The target is a phosphoesterase from bacteria, and the sequence shown may be only one domain of it.

Target sequence: MAETKRIIRIGLVSDTHVPVSLPSLPDPLLDGLAGVDLILHAGDLVSLGVLKQLEEIAPTRAVFGNMDPPEVKQKLNRQEMIEIAGRRIGLKHGDQRHDLQRRYISLDYDAPEFELFYQAMATQLPNAKIIVFGHFHRPLVKEWEGITFVNPGAVAPSHGRSTFAVLELGDRVDVRIVEIDL

Starting antibody, heavy and light variable domains, each numbered sequentially: VH: QVQLVQSGAEVRKPGASVTVSCKTSGYTFTYGAIVWVRQAPGQGLEWMGVILTLINRTYFAQKFKGRVTLTRDTSTSTVFMELSSLRSDDTAIYYCARGGDSGGGRGGRGALDFWGQGTLVTVSS VL: DIVMTQSPLSLPVTPGEAASISCRSSQSLVNVLGITLLDWYLQKPGQSPQLLIYLASNRYTGVPHRFSGSGSGTEFTLKISRVEAEDVGVYYCMQSFRTPTFGQGTKVEIK

Co-folded model of the target and the binder:
């Protein structure tokens, strides 16, 4: 007798900046999210309409980012801890104190000083095994100290790129970055 | 005070079209979703479709795809529902309703917390 | 489409009695976050519908405490602990897990 293994698929989206940088969510993003079980938005929406549209695809959880207006910040939390299939997922935009933020914004993800960022995020999201963040507009999938860090990149084009990610939870944690052709 | 005020009753012949308006007030129009629900005489409620008013996106029950058009005018905080190719079984009261803003809701499709007064559309020869 | 089946379709009551209305869905209404996407509405005679219960068990603002919702998965119940004359009308469940659909309605009336 064989049981069907269920893989939970989670769309990871960040830095959409609608309608400020993009007039609307692009169709390739919406097509790429079709069929996911959950969507996580790591902040800088910047309108609540983004959430309503993503909710039409799948249940959506979001945090606010540094560029979000007051009406978004009033409705969302700065961070979320979400448990799915026995795994704790921390969701936070990734903007830090002003002095630390200036330091990190220009560093490569592999720079030794960027280790302070990973440590700060892990401290802010205790017991998370997966941390999803945004802010830097650069995609990342990195294992650090037993934690999977994911930045899906920005949907709003940055340096000629537009990306999101798909997180798959089965026997393993798998993440892939998806390029959006705008 | 959230309020949804609909246009008045309409009479049409089969094959015509009808437009019902839904003017909103008392909340930020672009933060809401507007759902349309109808009720034939002596019958239950039937969910028709939704418009997301900020981004002008619509979703419809399969039965109404191709016959229903939802539009909005943000300057007047008004949504318009047009039903085309009318049949006698389209005779119903048509309601607009605001989709509640819940983190677990489906894009404003549910938790319909404020309703218009209803608009009777009669389709007869 | 998800089919919503209400029982009973007609419910005559004496004021002061408890009342119970069942709603069954053709598939689970629970999403991956454990949220149940089921609402209850009351349509009083000659009026627009009004929201009573959202997400299976949450009373909407201003709804009397005699109304309670329960259930998860595919089976749901609306209870009225002591029916009052103003509770007369048709009660509908609605799912929003997929394209929304209503149950057939349960008419509550004074016998």
């Amino acid at each position: 007798m064989a049981e069907t293994k269920r893989i939970i698929r989670i769309g990871l989206v960040s830095d959409t900046h609608v309608p400020v940088s993009l007039p609307s969510l692009p169709d390739p993003l919406l097509d790429g999210l079709a069929g996911v079980d959950l969507i996580l938005h790591a902040g800088d929406l910047v309108s609540l309409g983004v959430l309503k549209q993503l909710e039409e695809i799948a249940p959506t959880r979001a945090v606010f980012g540094n560029m979000d207006p007051p009406e978004v910040k009033q409705k969302l939390n700065r961070q979320e801890m979400i448990e799915i299939a026995g795994r704790r997922i921390g969701l936070k935009h990734g903007d830090q104190r002003h002095d630390l933020q200036r330091r990190y914004i220009s560093l490569d993800y592999d720079a030794p000083e960027f280790e302070l960022f990973y440590q700060a995020m892990a401290t802010q999201l205790p017991n998370a095994k997966i941390i999803v963040f945004g802010h830097f507009h650069r995609p990342l999938v990195k294992e650090w100290e037993g934690i999977t860090f994911v930045n899906p990149g920005a949907v709003a084009p940055s340096h000629g790129r537009s990306t999101f990610a798909v997180l798959e939870l089965g026997d393993r944690v798998d993440v892939r970055i998806v390029e959006i052709d705008l | 005070q959230v309020q949804l005020v609909q246009s008045g009753a309409e009479v049409r012949k089969p094959g015509a079209s009808v437009t019902v308006s839904c003017k909103t007030s008392g909340y930020t129009f672009t933060y809401g979703a507007i759902v349309w629900v109808r009720q034939a005489p002596g019958q239950g409620l039937e969910w028709m479709g939704v418009i997301l008013t900020l981004i002008n996106r619509t979703y419809f029950a399969q039965k109404f795809k191709g016959r229903v058009t939802l539009t909005r005018d943000t300057s007047t905080s008004t949504v318009f529902m047009e039903l085309s190719s009318l049949r006698s079984d389209d005779t119903a009261i048509y309601y607009c309703a605001r989709g509640g803003d819940s983190g677990g809701g489906r894009g404003g499709r549910g938790a319909l917390d404020f309703w218009g007064q209803g608009t009777l559309v009669t389709v007869s020869s | 489409d998800i089919v919503m089946t209400q029982s009973p379709l007609s419910l005559p009551v004496t004021p002061g009695e408890a009342a119970s209305i069942s709603c069954r869905s053709s598939q689970s209404l629970v999403n991956v976050l454990g949220i149940t996407l089921l609402d209850w509405y009351l349509q009083k005679p000659g009026q627009s519908p009004q929201l009573l219960i959202y997400l299976a068990s949450n009373r909407y603002t201003g709804v009397p405490h005699r109304f309670s919702g329960s259930g998860s998965g595919t089976e749901f119940t609306l209870k009225i602990s002591r029916v009052e004359a103003e509770d007369v009308g048709v009660y509908y469940c609605m799912q929003s897990f997929r394209t929304p659909t209503f149950g057939q309605g349960t008419k509550v009336e004074i016998k």

The structures here are computed, and the changes in binding are a model's predictions, not laboratory observations.

## Mutant 1: heavy 31

The first substitution is heavy tyrosine 31 to leucine, in the first heavy-chain loop (CDR-H1). It is predicted to diminish binding, so the starting antibody remains the best design so far. The contacts cannot say why: the model does not settle on a trustworthy placement for either version. All that can be said is that the swap trades an aromatic side chain with a hydroxyl for a smaller, purely greasy one.

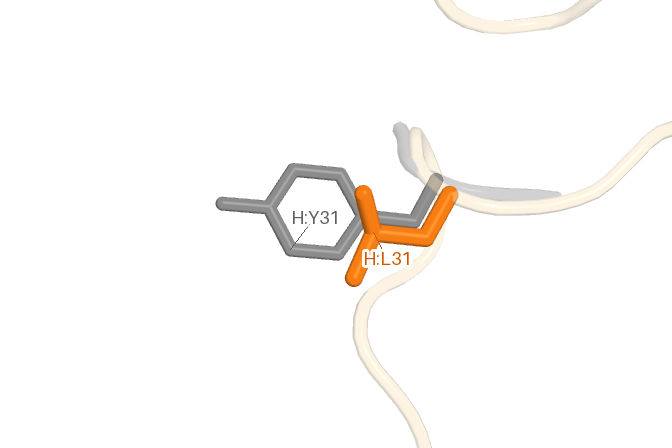
Heavy tyrosine 31 to leucine, with the old side chain in gray and the new one in orange; no target residue (blue) is close enough to be drawn. The close-ups each come from a single predicted structure, whose polar contacts are dashed; only those that persist from model to model count as bonds in the text.

## Mutant 2: heavy 54 and light 35

Two substitutions arrive together: heavy leucine 54 to tyrosine, in CDR-H2, and light isoleucine 35 to leucine, in CDR-L1. The modelled interaction gets much stronger, and this double mutant becomes the best design so far. It also has a placement that can be read. Heavy Tyr54 lies against the target's Gly49, Lys52 and Gln53, while its backbone hydrogen-bonds to the target's Glu56. Light Leu35 has no lasting contact with the target. Tyrosine offers a broad surface for such packing, but with no readable earlier placement and two changes at once, the gain cannot be assigned to either.

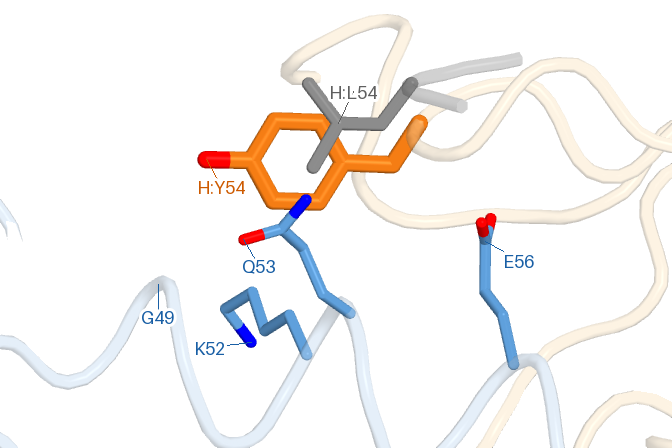
Heavy leucine 54 to tyrosine, drawn with the target's Gly49, Lys52, Gln53 and Glu56.

## Mutant 3: heavy 52

Next comes heavy leucine 52 to histidine, also in CDR-H2. Predicted binding drops sharply, and the best design so far is unchanged. In that design, heavy Leu52 rests against the target's Glu56; with histidine, the model no longer finds a dependable placement. A likely reason is that the more polar histidine does not replace leucine's greasy packing.

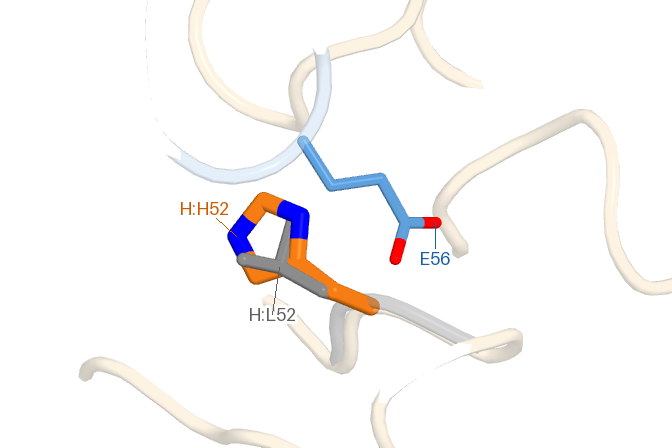
Heavy leucine 52 to histidine, drawn with the target's Glu56.

## Mutant 4: heavy 100

Here the substitution is heavy glycine 100 to asparagine, in the long third heavy-chain loop (CDR-H3). It is predicted to diminish binding severely, and the mutant is set aside. Heavy Gly100 has no lasting contact with the target, so no lost contact accounts for the fall. The mutant has no reliable placement either, and the cause stays open.

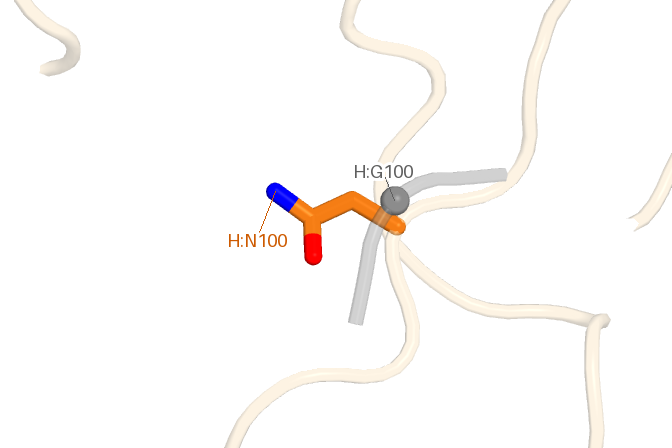
Heavy glycine 100 to asparagine; no target residue is close enough to be drawn.

## Mutant 5: heavy 107

Further along CDR-H3, heavy glycine 107 is changed to tyrosine. The modelled interaction gets far weaker, and the best design so far stays in place. Heavy Gly107 makes only slight contact with the target's Glu55, Ala58 and Pro59. The new tyrosine side chain does gain a hydrogen bond, to the backbone of the target's Gly35, but the whole antibody shifts. Heavy Ile55 loses its packing on Glu56, and heavy Gly108 loses a backbone-to-backbone hydrogen bond with Glu55. Tyrosine's bulk, where glycine has no side chain, probably forces the shift, and one new bond does not make up for what goes.

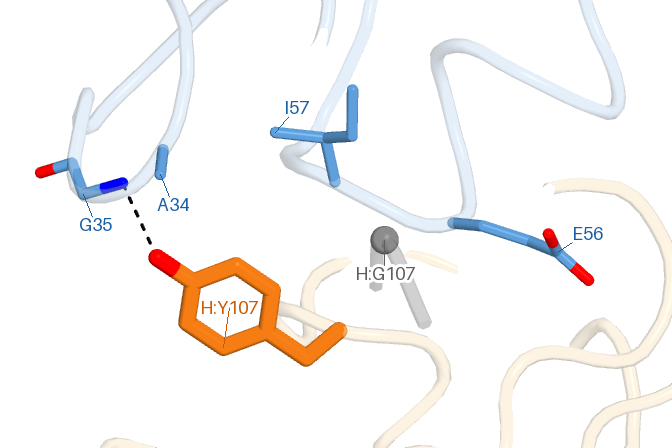
Heavy glycine 107 to tyrosine, drawn with the target's Ala34, Gly35, Glu56 and Ile57.

## Mutant 6: heavy 52 again

Heavy leucine 52 is now changed to lysine. On paper this looks attractive, since the target's Glu56 is negatively charged and lysine is positive. Yet the predicted loss of binding is large, and leucine stays. The packing of heavy Leu52 on Glu56 is not replaced by any contact that can be read, because the placement becomes unreliable. The possible charge attraction evidently does not compensate in the model, perhaps because this spot depends on a greasy side chain.

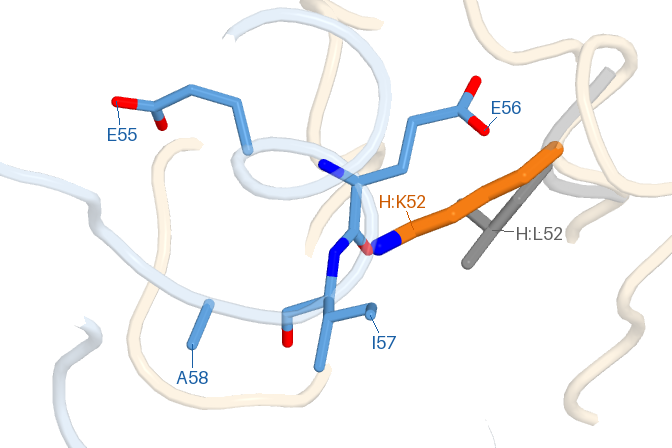
Heavy leucine 52 to lysine, drawn with the target's Glu55, Glu56, Ile57 and Ala58.

## Mutant 7: heavy 57

At the far end of CDR-H2, heavy arginine 57 is replaced by methionine. Binding is predicted to weaken greatly, so the arginine is kept. Heavy Arg57 forms a salt bridge with two acidic target residues, Asp27 and Asp31. Methionine carries no charge and cannot form one, which is the likeliest reason for the fall. The model finds no trustworthy placement for this mutant.

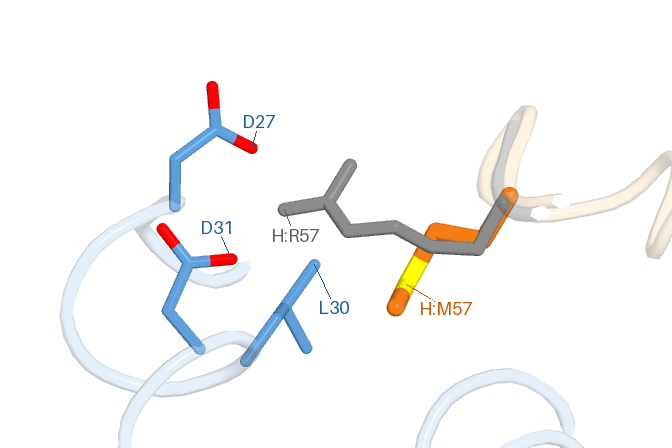
Heavy arginine 57 to methionine, drawn with the target's Asp27, Leu30 and Asp31.

## Mutant 8: light 33

This substitution is on the light chain: leucine 33 to glutamine, in CDR-L1. It is predicted to diminish binding by a wide margin, and the best design so far does not change. Light Leu33 packs against the target's Leu38, one greasy side chain on another. Glutamine is polar and suits such a neighbor poorly, which may be why the predicted placement is no longer dependable.

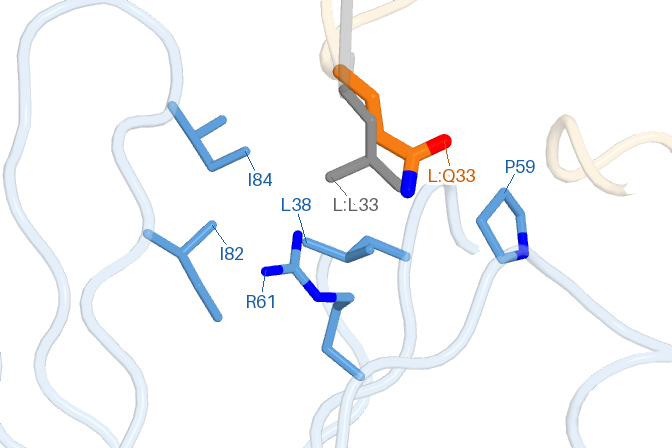
Light leucine 33 to glutamine, drawn with the target's Leu38, Pro59, Arg61, Ile82 and Ile84.

## Mutant 9: heavy 55 and heavy 107

Two heavy-chain substitutions are paired: isoleucine 55 to phenylalanine in CDR-H2, and glycine 107 to tryptophan in CDR-H3. Together they make the modelled interaction much weaker, and neither is carried forward. Heavy Ile55 is well buried in contacts, packing on the target's Leu30, Gln53, Glu56 and Ile57 while its backbone hydrogen-bonds to Glu56. Heavy Gly107 touches the target only lightly. Both new side chains are larger, and crowding is a plausible cause, but the pair does not show which one does the harm, and no reliable placement remains to inspect.

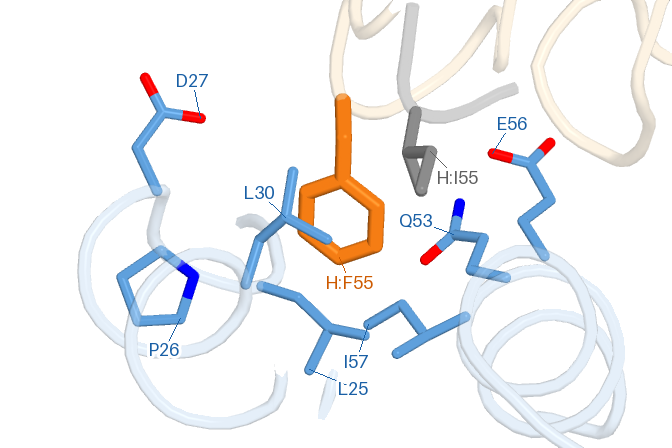
Heavy isoleucine 55 to phenylalanine, drawn with target residues including Leu30, Gln53, Glu56 and Ile57.

## Mutant 10: heavy 101

Heavy aspartate 101, in CDR-H3, becomes tyrosine. The prediction is a steep loss of binding, and aspartate is retained. As with heavy Gly100, the original residue has no lasting contact with the target, and the mutant lacks a trustworthy placement. The contacts therefore leave this result unexplained.

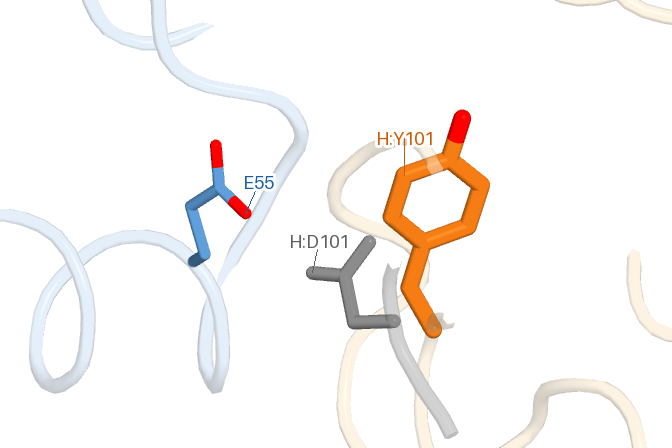
Heavy aspartate 101 to tyrosine, drawn with the target's Glu55.

## Mutant 11: heavy 54 again

The tyrosine introduced earlier is revisited: heavy tyrosine 54 to glycine. This is predicted to boost binding, and the glycine mutant becomes the best design so far. The packing on the target's Gly49, Lys52 and Gln53 disappears with the side chain, but the backbone hydrogen bond to Glu56 remains. So the tyrosine's visible contacts are not what the model rewards here. Perhaps the large side chain costs more than its packing returns, while the backbone bond needs no side chain at all.

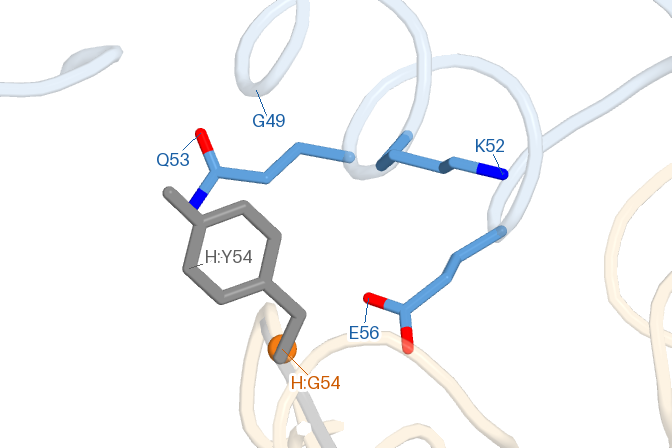
Heavy tyrosine 54 to glycine, drawn with the target's Gly49, Lys52, Gln53 and Glu56.

## Mutant 12: heavy 107 and light 31

This mutant combines heavy glycine 107 to aspartate with light asparagine 31 to tyrosine, the latter in CDR-L1. The modelled interaction gets weaker, and the best design so far holds. Some contacts are gained: heavy Asp107 forms a backbone-to-backbone hydrogen bond with the target's Ile57, and light Tyr31 packs on Pro59, where the asparagine made only slight contact, and hydrogen-bonds to the backbone of Asp37. Against that, heavy Gly108 loses its backbone bond with Glu55. That loss may outweigh the gains, though the paired changes cannot be separated.

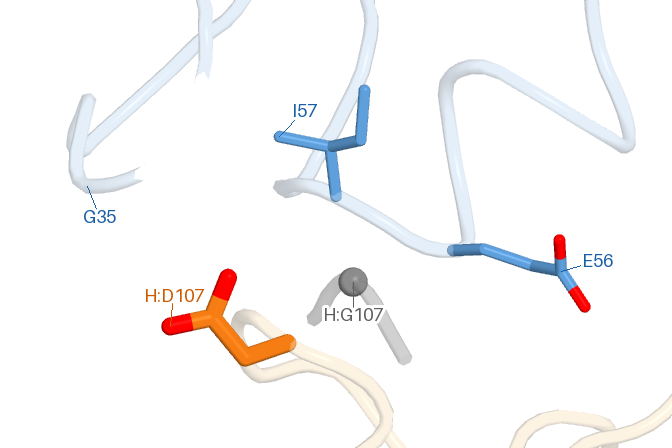
Heavy glycine 107 to aspartate, drawn with the target's Gly35, Glu56 and Ile57.

## Mutant 13: heavy 99

Heavy glycine 99, near the start of CDR-H3, is changed to alanine, the smallest step up in size. Predicted binding is essentially unchanged, and glycine is kept. Neither residue has a lasting contact with the target, which fits the flat result. One difference appears elsewhere, as light Leu33 no longer packs on the target's Arg61, but it comes with no clear predicted cost.

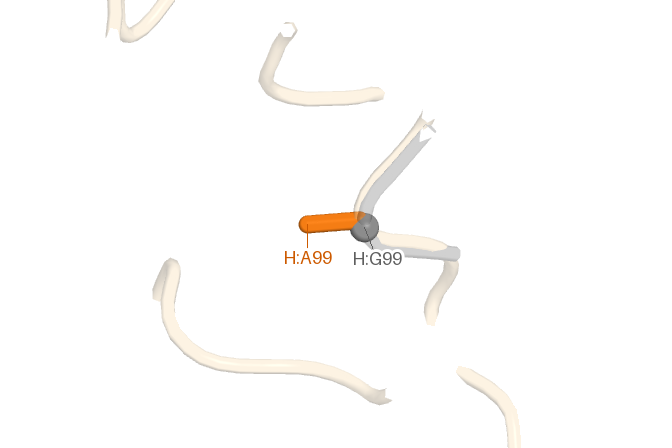
Heavy glycine 99 to alanine; no target residue is close enough to be drawn.

## Mutant 14: heavy 52, a third time

Heavy leucine 52 now becomes asparagine. It is predicted to diminish binding, though less drastically than histidine or lysine did in their own mutants, and leucine remains. Asparagine still packs on the target's Glu56, and heavy Tyr31 even gains packing on Gly49. The listed contacts alone would not foretell a loss. One reading that fits all three replacements is that each is more polar than leucine at a spot that favors a greasy side chain.

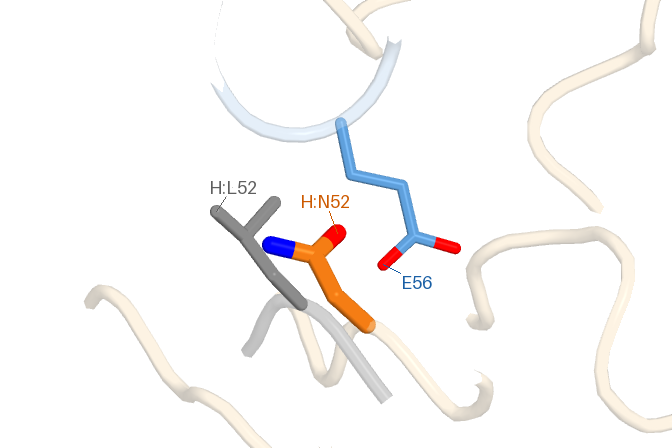
Heavy leucine 52 to asparagine, drawn with the target's Glu56.

## Mutant 15: heavy 29

In CDR-H1, heavy phenylalanine 29 is changed to serine. The modelled interaction gets stronger, and this mutant becomes the best design so far. Neither side chain has a lasting contact with the target, so any benefit must be indirect. Nearby, heavy Tyr31 gains packing on the target's Gly49 and Gln53, and the backbone of heavy Gly32 gains a hydrogen bond to Glu56. The smaller serine may let the loop settle closer to the target, but that is an inference.

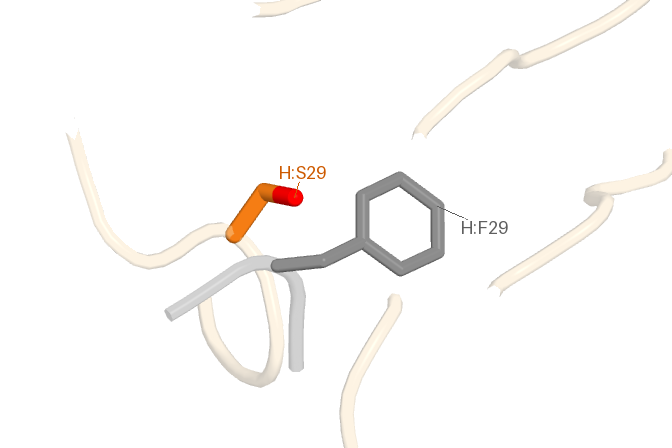
Heavy phenylalanine 29 to serine; no target residue is close enough to be drawn.

## Mutant 16: heavy 31 and light 98

The substitutions are heavy tyrosine 31 to alanine and light arginine 98 to asparagine, in CDR-L3. Together they are predicted to diminish binding, and neither is kept. Heavy Tyr31 packs on the target's Gly49, Lys52 and Gln53, and alanine is too small to keep that contact. Light Arg98 sits near the target's Arg6, a pairing of like charges, so its removal might have been expected to help. Lost tyrosine packing is the likelier cause, but the pair leaves this unproven.

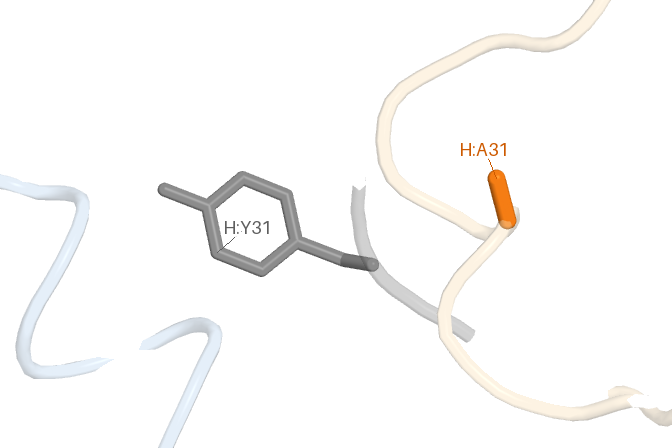
Heavy tyrosine 31 to alanine; no target residue is close enough to be drawn.

## The final design

The overall best is the mutant with heavy Ser29, heavy Gly54 and light Leu35, predicted to bind far better than the starting antibody.

Final antibody, heavy and light variable domains: VH: QVQLVQSGAEVRKPGASVTVSCKTSGYTSTYGAIVWVRQAPGQGLEWMGVILTGINRTYFAQKFKGRVTLTRDTSTSTVFMELSSLRSDDTAIYYCARGGDSGGGRGGRGALDFWGQGTLVTVSS VL: DIVMTQSPLSLPVTPGEAASISCRSSQSLVNVLGLTLLDWYLQKPGQSPQLLIYLASNRYTGVPHRFSGSGSGTEFTLKISRVEAEDVGVYYCMQSFRTPTFGQGTKVEIK

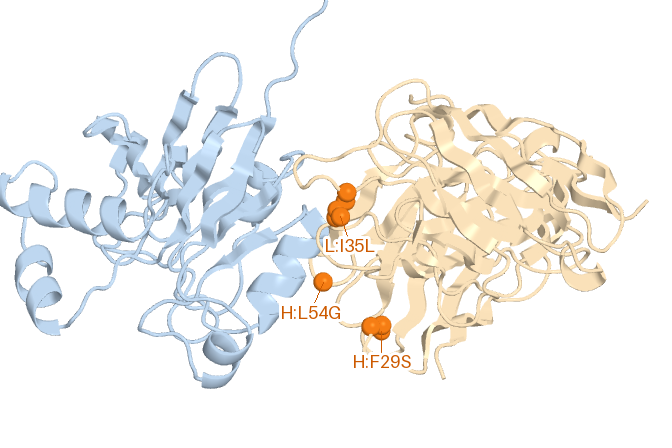
The whole final complex, with the target in pale blue, the antibody in pale orange, and the side chains that differ from the start as orange spheres.

## What this target wants from a binder

The predictions favor a heavy chain that lies along the target's Gly49 to Ile57 stretch, with CDR-H2 at the center. Position 52 favors leucine over all three polar replacements tried. Position 55 holds an isoleucine with wide greasy contact; phenylalanine was tried only alongside another change, so its own effect is unknown. Position 57 favors a positive charge facing the target's Asp27 and Asp31. Position 54 favors glycine over tyrosine, with the backbone supplying the hydrogen bonds.

In CDR-H1, an aromatic residue at position 31 appears useful for packing on Gly49, Lys52 and Gln53, although one test lacked a readable placement and the other was paired. Serine is favored over phenylalanine at position 29, without touching the target.

In CDR-H3, glycines 107 and 108 bring their backbones up to Glu55 and Glu56. Bulk at 107 is best avoided: tyrosine alone is predicted to be very costly, and the paired tryptophan and aspartate mutants also fall. Gly100 and Asp101 are best left alone, for reasons the contacts do not reveal, while Gly99 tolerates alanine.

On the light chain, a greasy residue at position 33 suits the target's Leu38, and light Val32 adds packing on Ile8, Asp37 and Ile84. Light Arg98, close to the target's Arg6, remains an open question, since it was changed only together with heavy Tyr31.

The broader lesson is that an added contact is not automatically a gain. In these predictions, small residues that let the backbone approach can outdo larger ones that touch more of the target.